Nanobody mutations at a surface of autophagy-related protein 101

The target was autophagy-related protein 101 from Eurotiomycetidae fungi, possibly a single domain of it. The site combined a largely hydrophobic helical face with neighbouring strands and loops.

Target sequence: MEPRKTPPEYFLEIFADTTHVRDVLKGVLNLIFFHRYFPSIRPVTFDVLDFTLPAINDADLETLIESRVSSLVRQHLSSAAGQDGQIVGGGGGVRGRIAVEFYEKKRRRSGHWFGGLTGKGDEEVCWEIWTLDVTIATPRTESERAKVRKAMGNMLQKAALKILSVVNRDKDHIPPITTSDSNPFPYRIVVNPRADGWGNRMGLY

Starting nanobody (VHH): EVQLVESGGGVVQPGGSLRLSCVASRILVFLRIMAWYRQTPGNQRDWLATIDTDGSTKYADSVKGRFTVSRDNAKNTVYLQMNSLRPEDTALYYCRDNTLGYWGQGTLVTVSS

Structure prediction before any mutation:
Amino acid sequence: MEPRKTPPEYFLEIFADTTHVRDVLKGVLNLIFFHRYFPSIRPVTFDVLDFTLPAINDADLETLIESRVSSLVRQHLSSAAGQDGQIVGGGGGVRGRIAVEFYEKKRRRSGHWFGGLTGKGDEEVCWEIWTLDVTIATPRTESERAKVRKAMGNMLQKAALKILSVVNRDKDHIPPITTSDSNPFPYRIVVNPRADGWGNRMGLY
Amino acid sequence: EVQLVESGGGVVQPGGSLRLSCVASRILVFLRIMAWYRQTPGNQRDWLATIDTDGSTKYADSVKGRFTVSRDNAKNTVYLQMNSLRPEDTALYYCRDNTLGYWGQGTLVTVSS
């Protein structure tokens, strides 16, 4: 039996309020991609809170990130409104997840002509996963808003440090880079991947 | 607005030492390739030292062995330790974010007897 090789999976705890959650998520996602998008040659900037972060200058990636972040926020807010009316107070019920998955394409030319692999074309093999656990707050007073703003800034610095620590430490699993002018690795951004199953599947199909 | 603010310049005798600091706003120095340059009047800015995101460093031959670049991520600050200073080290010293091209305003170092 071919042993199931699970790719490394990294987790980030993300905290934001309703005003900043889109920009915080975009900032963190852009930073992950900045370190895993090959070749990386011309960074752009992304402003979030009191920070200016590097990002990849790729319009398709930017559009994908925006679409997935918007989807998470809509789903997360809808779920939270059905509980105690407070996103912060909803604890586990207000948590959302967003995952980034990096793949490599494997072409099976020699395997294909043996017949045993006929009917299979290219396949994508996942080599790294990042999972962001998101909690959204709704501060009620100016004092609470100030405290949440500071907490978001501190969290973002910690997330950036963790991303950097991981990307500097863990490089040996990255597939060989065979191109010099474009990113060779397909990627997916998955909103609310299967954590418990039925909560995310209800009535959506 | 991104700001890089250098400090620690001054007047020092030959053979002396100084430590320059560069405090950053908005950017996180641990996410950047940070560098030190210097400039004398009428000349282009000369590269001196670089610290990469993984902490690896590179130096120009003119300062290798005398200057050390480092950083403190908690203070969001990059340092240049300058030892065995010579009169030809007299210049305006700049911090730069080499990833995105931001420059500081500079701090003056004068090495004179």

All structures and binding effects described here were inferred by computation, not observed. Numbering is sequential along each chain and follows no antibody scheme.

At the start, the binder's CDR1 loop made most of the contacts. Its Arg26 and Arg32 hydrogen-bonded to the target's Leu49 to Thr52 stretch, while its Leu28, Phe30 and Leu31 lay against the helices. Each variant was built on and compared with the parent sequence, meaning the best design up to then.

1. With p.Ile27Met in CDR1, the design ranked lower, and the parent sequence stayed. Ile27 had only grazed target Thr52, and the variant could not be placed reliably on the target. So slight a contact did not explain the loss, though branched isoleucine may have helped shape the loop.

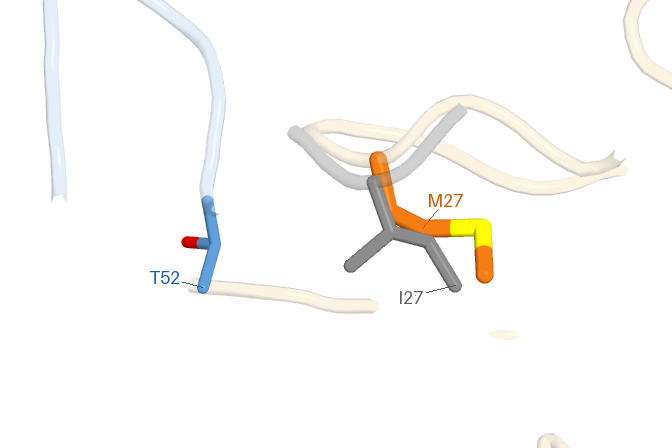
Binder p.Ile27Met beside target Thr52, with the old side chain gray, the new one orange and the target blue. In every panel, a dashed line is a polar contact in that particular model; some don't hold up in repeat predictions, and the text doesn't count them.

2. For p.Tyr102Phe in CDR3, predicted affinity rose, and the mutation was kept. Tyr102 had brushed target Thr45 and Thr52, whereas Phe102 brushed only Thr45. Elsewhere, binder Thr53, Thr99 and Leu100 gained contacts with target Leu164, Phe34 and Pro54, respectively. Removing the hydroxyl perhaps let the binder settle closer against these nonpolar residues.

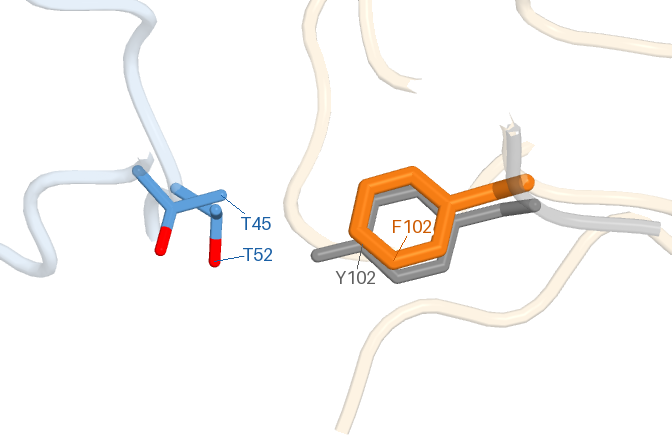
Binder p.Tyr102Phe with target Thr45 and Thr52.

3. The combination p.Arg32Ile + p.Thr53Phe + p.Thr99Val ranked higher and became the parent sequence. Ile32 gave up arginine's hydrogen bond to the target Thr52 backbone. In CDR2, Phe53 kept the contacts with target Leu164 and Asn168 and also reached Phe34 and His35. In CDR3, Val99 rested on target Phe34 as threonine had. Added nonpolar contact may have helped, but no single mutation could be credited.

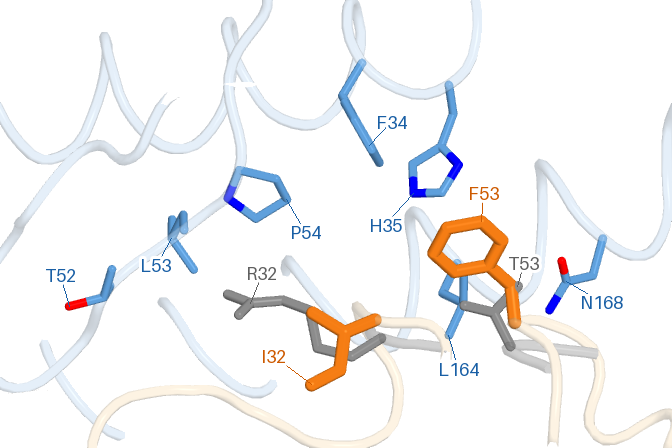
Binder p.Arg32Ile + p.Thr53Phe with target Phe34, His35, Thr52, Leu164 and Asn168.

4. After p.Asp54Arg in CDR2, computed binding went down steeply, and the variant was dropped. Both side chains lay against target Asn168, but arginine brought a positive charge close to target Lys171, and binder Phe53 came away from target Phe34. Repulsion between like charges was a plausible cause.

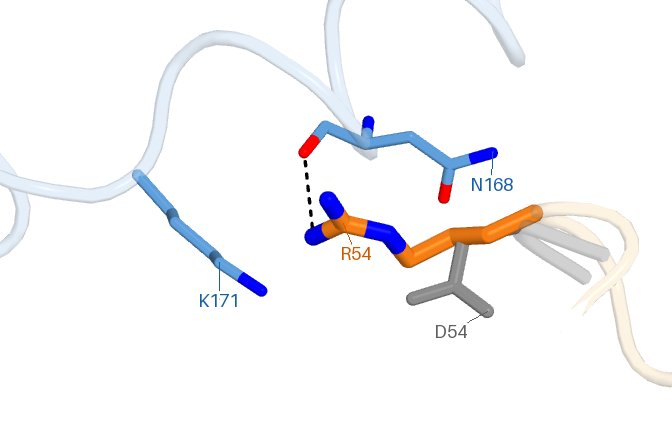
Binder p.Asp54Arg near target Asn168 and Lys171.

5. The CDR3 variant p.Leu100Phe was expected to be a much weaker binder, so leucine stayed. Leu100 had fitted against target Pro43, Thr45 and Pro54. The ring kept these and added Val44, but binder Val99 lost target Phe34 and binder Phe102 lost target Thr45. The extra bulk apparently gained its contact at its neighbours' expense.

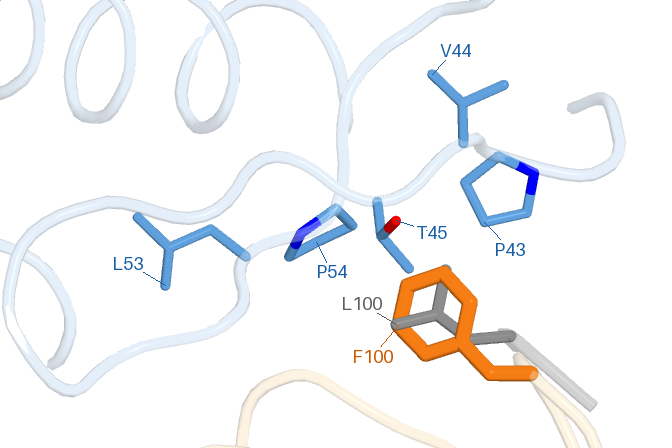
Binder p.Leu100Phe with target Pro43, Val44, Thr45 and Pro54.

6. With p.Phe30Leu + p.Asp54Asn, predicted affinity fell sharply, and neither was kept. Phe30 had covered target Ala160, Leu161 and Leu164, while leucine reached only Leu164. Asn54 lost aspartate's contact with target Asn168. Binder Leu28 also left target Gln157, and binder Leu31 left target Leu31. The ring may have anchored CDR1 on the helices, although the lost charge at position 54 could also have mattered.

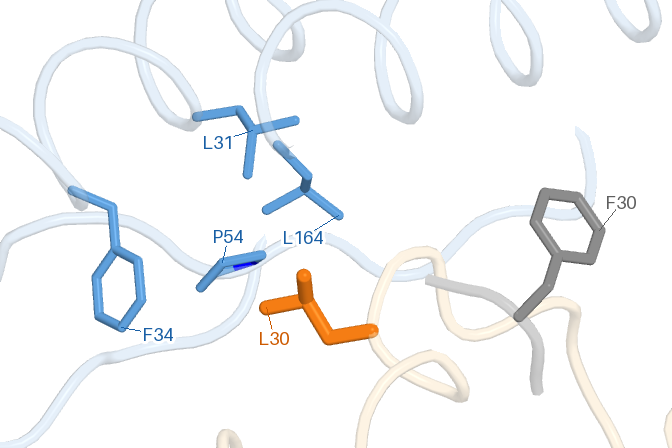
Binder p.Phe30Leu with target Leu31, Phe34, Pro54 and Leu164, the old binder superimposed on the new pose.

7. For p.Ile32Asn + p.Phe53Thr, computed binding went up, and both were carried forward. Neither residue at position 32 touched the target consistently. The restored Thr53 kept target Leu164 but gave up Phe34, His35 and the backbone hydrogen bond to Asn168, and binder Phe30 lost target Leu164. These losses did not explain the gain; possibly polar asparagine suited a position without a partner better than isoleucine did.

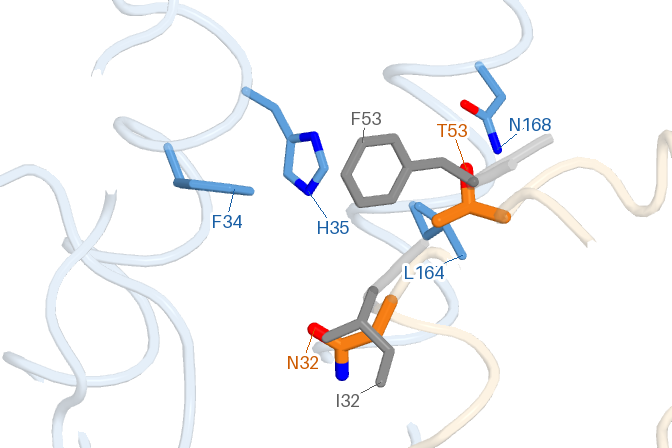
Binder p.Ile32Asn + p.Phe53Thr with target Phe34, His35, Leu164 and Asn168.

8. The variant p.Leu31Gln + p.Asp54Glu + p.Phe102Trp ranked far lower and was discarded. Binder Leu31 had sat against target Leu31, Ala160 and Leu164, Asp54 had skimmed target Asn168, and Phe102 had rested on target Thr45. No dependable model of the new complex emerged. A polar amide on a hydrophobic patch was one suspect, but either enlarged side chain might have contributed.

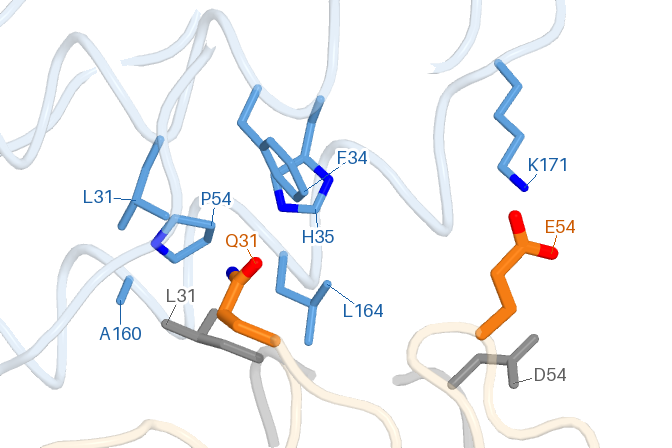
Binder p.Leu31Gln + p.Asp54Glu with target Leu31, Ala160, Leu164 and Lys171.

9. Under p.Leu31Ile + p.Leu100Ser, predicted affinity fell greatly, and both leucines were retained. Binder Leu31 had engaged the helices, and Leu100 had engaged target Pro43, Thr45 and Pro54. The variant's placement was too uncertain to assign contacts. Reshaping one hydrophobic side chain while making the other small and polar may have loosened both patches.

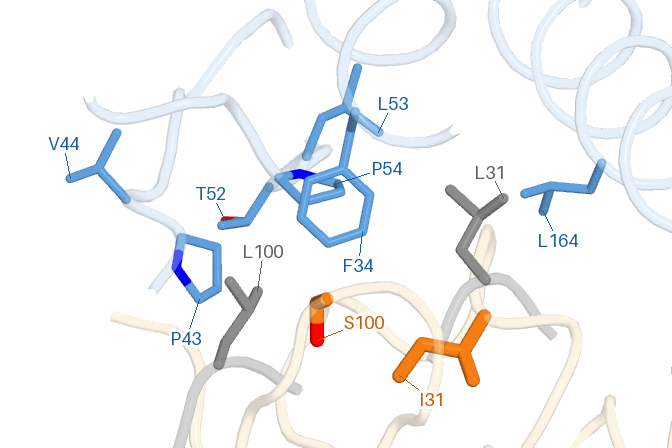
Binder p.Leu31Ile + p.Leu100Ser with target Phe34, Pro43, Pro54 and Leu164.

10. The CDR3 variant p.Asn98Glu + p.Val99Thr was expected to be a stronger binder and became the parent sequence. Position 98 had no persistent target contact before or after, and the restored Thr99 met target Phe34 as the similarly shaped valine had. The contacts left the gain unexplained, though altered charge or loop conformation might have contributed.

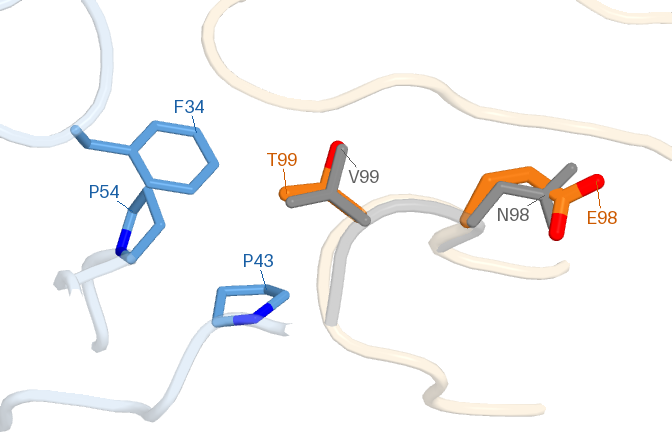
Binder p.Asn98Glu + p.Val99Thr with target Phe34, Pro43 and Pro54.

11. With p.Arg26Tyr + p.Leu31Gln, computed binding went far down, and the parent sequence stood. Arg26 had formed a salt bridge with target Asp47, hydrogen-bonded to Thr52 and the backbone of Leu49 and Phe51, and lain against Asp50 and Phe51. Tyrosine kept only the Asp50 contact and a main-chain hydrogen bond with Thr52. Gln31 still touched target Leu31 and gained a hydrogen bond to His35, but lost Ala160. Losing arginine's network probably hurt, though glutamine could have shared the blame.

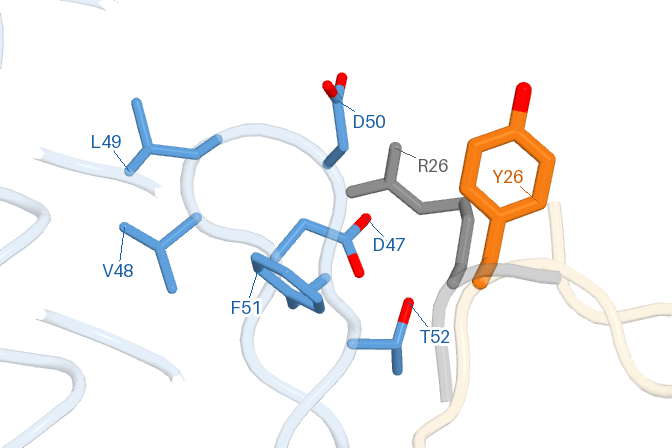
Binder p.Arg26Tyr with target residues Asp47 through Thr52.

12. The single mutation p.Arg26Gly ranked much lower and was not kept. Glycine preserved the main-chain bond with target Thr52, but every interaction of the arginine side chain disappeared. Binder Phe30 regained target Leu164, while binder Phe102 lost target Thr45. This variant isolated position 26, suggesting that backbone pairing could not replace arginine's charge and hydrogen bonds.

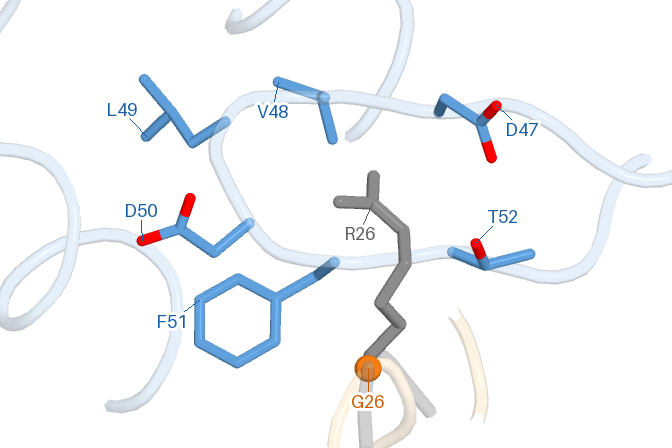
Binder p.Arg26Gly with target residues Asp47 through Thr52.

13. For p.Ile27Phe + p.Phe30Lys + p.Leu31Val, all in CDR1, predicted affinity fell heavily, and the variant was set aside. Ile27 had grazed target Thr52, Phe30 had covered target Ala160 and Leu161, and binder Leu31 had met target Leu31 and Ala160. The variant found no trustworthy position. A charged lysine and a shorter valine probably suited this nonpolar face poorly, but the three effects were inseparable.

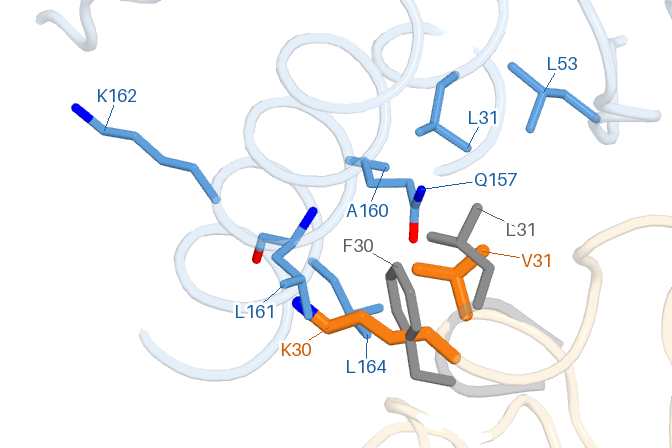
Binder p.Phe30Lys + p.Leu31Val, superimposed on the earlier design's pose, with target Leu31, Ala160, Leu161 and Leu164.

14. The pair p.Asn32Lys + p.Phe102Tyr was expected to give a much weaker binder and was rejected. Asn32 had brushed target Pro54, and lysine added only glancing contacts with Thr52 and Leu53. Tyr102 met target Thr45 more loosely than phenylalanine had. Binder Arg26 lost its bond to the target Leu49 backbone, although binder Phe30 regained target Leu164. The result agreed with variant 2 in favoring phenylalanine, but lysine may have added to the cost.

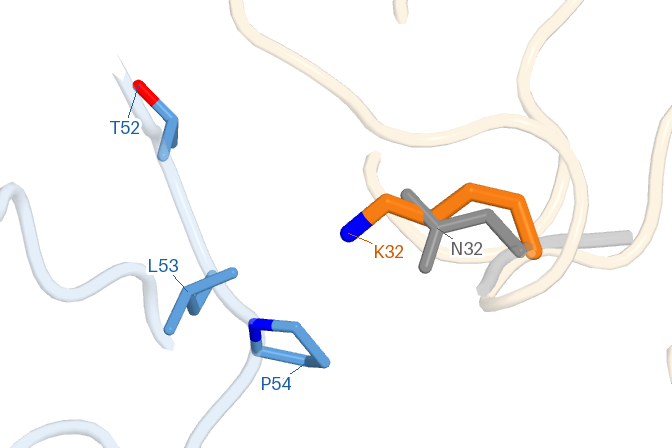
Binder p.Asn32Lys beside target Thr52, Leu53 and Pro54.

15. With p.Ile27Leu + p.Thr53Ile + p.Thr99Ile, the design ranked far lower, leaving the parent sequence unchanged. The three positions kept their respective target partners, Thr52 (faintly), Leu164 and Phe34, and binder Leu31 gained target Leu164. The contacts did not account for the fall; isoleucine's bulk or the loss of threonine's hydroxyls may have disturbed the loops.

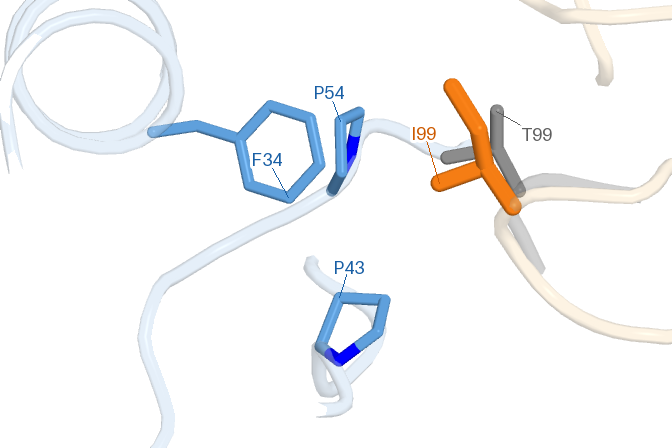
Binder p.Thr99Ile with target Phe34, Pro43 and Pro54.

The best design overall was variant 10, which differed from the start by p.Arg32Asn + p.Asn98Glu + p.Tyr102Phe. It ranked far higher than the start, and its interface was predicted with confidence.

Final sequence: EVQLVESGGGVVQPGGSLRLSCVASRILVFLNIMAWYRQTPGNQRDWLATIDTDGSTKYADSVKGRFTVSRDNAKNTVYLQMNSLRPEDTALYYCRDETLGFWGQGTLVTVSS

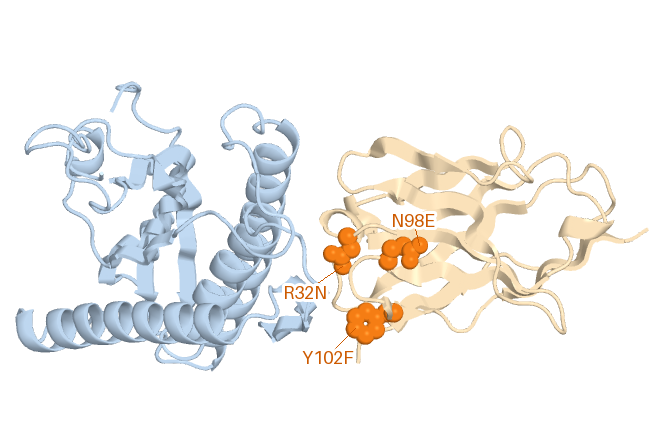
The whole final complex, with the target pale blue, the binder pale orange and side chains that differ from the start as orange spheres.

Overall, the predictions favored a polar anchor beside well-fitted hydrophobic contacts. The anchor was binder Arg26, engaging target Asp47 and the nearby backbone. On the helices, the preferred binder residues were aromatic Phe30 and aliphatic Leu31, both tested only in combinations, alongside the untested Leu28. In CDR3, leucine at 100 suited target Pro43, Thr45 and Pro54, and phenylalanine at 102 was favored over tyrosine. Small threonines at 53 and 99 sufficed against target Leu164 and Phe34, with binder Asp54 beside target Asn168. Binder Asn32 and Glu98 accompanied gains despite little or no contact.

The predictions disfavored removing Arg26, putting methionine at 27, enlarging Leu100 and placing positive charge near target Lys171. They also disfavored every combination that put polar or smaller side chains at binder positions 30 or 31. Extra contacts alone did not reliably raise predicted affinity.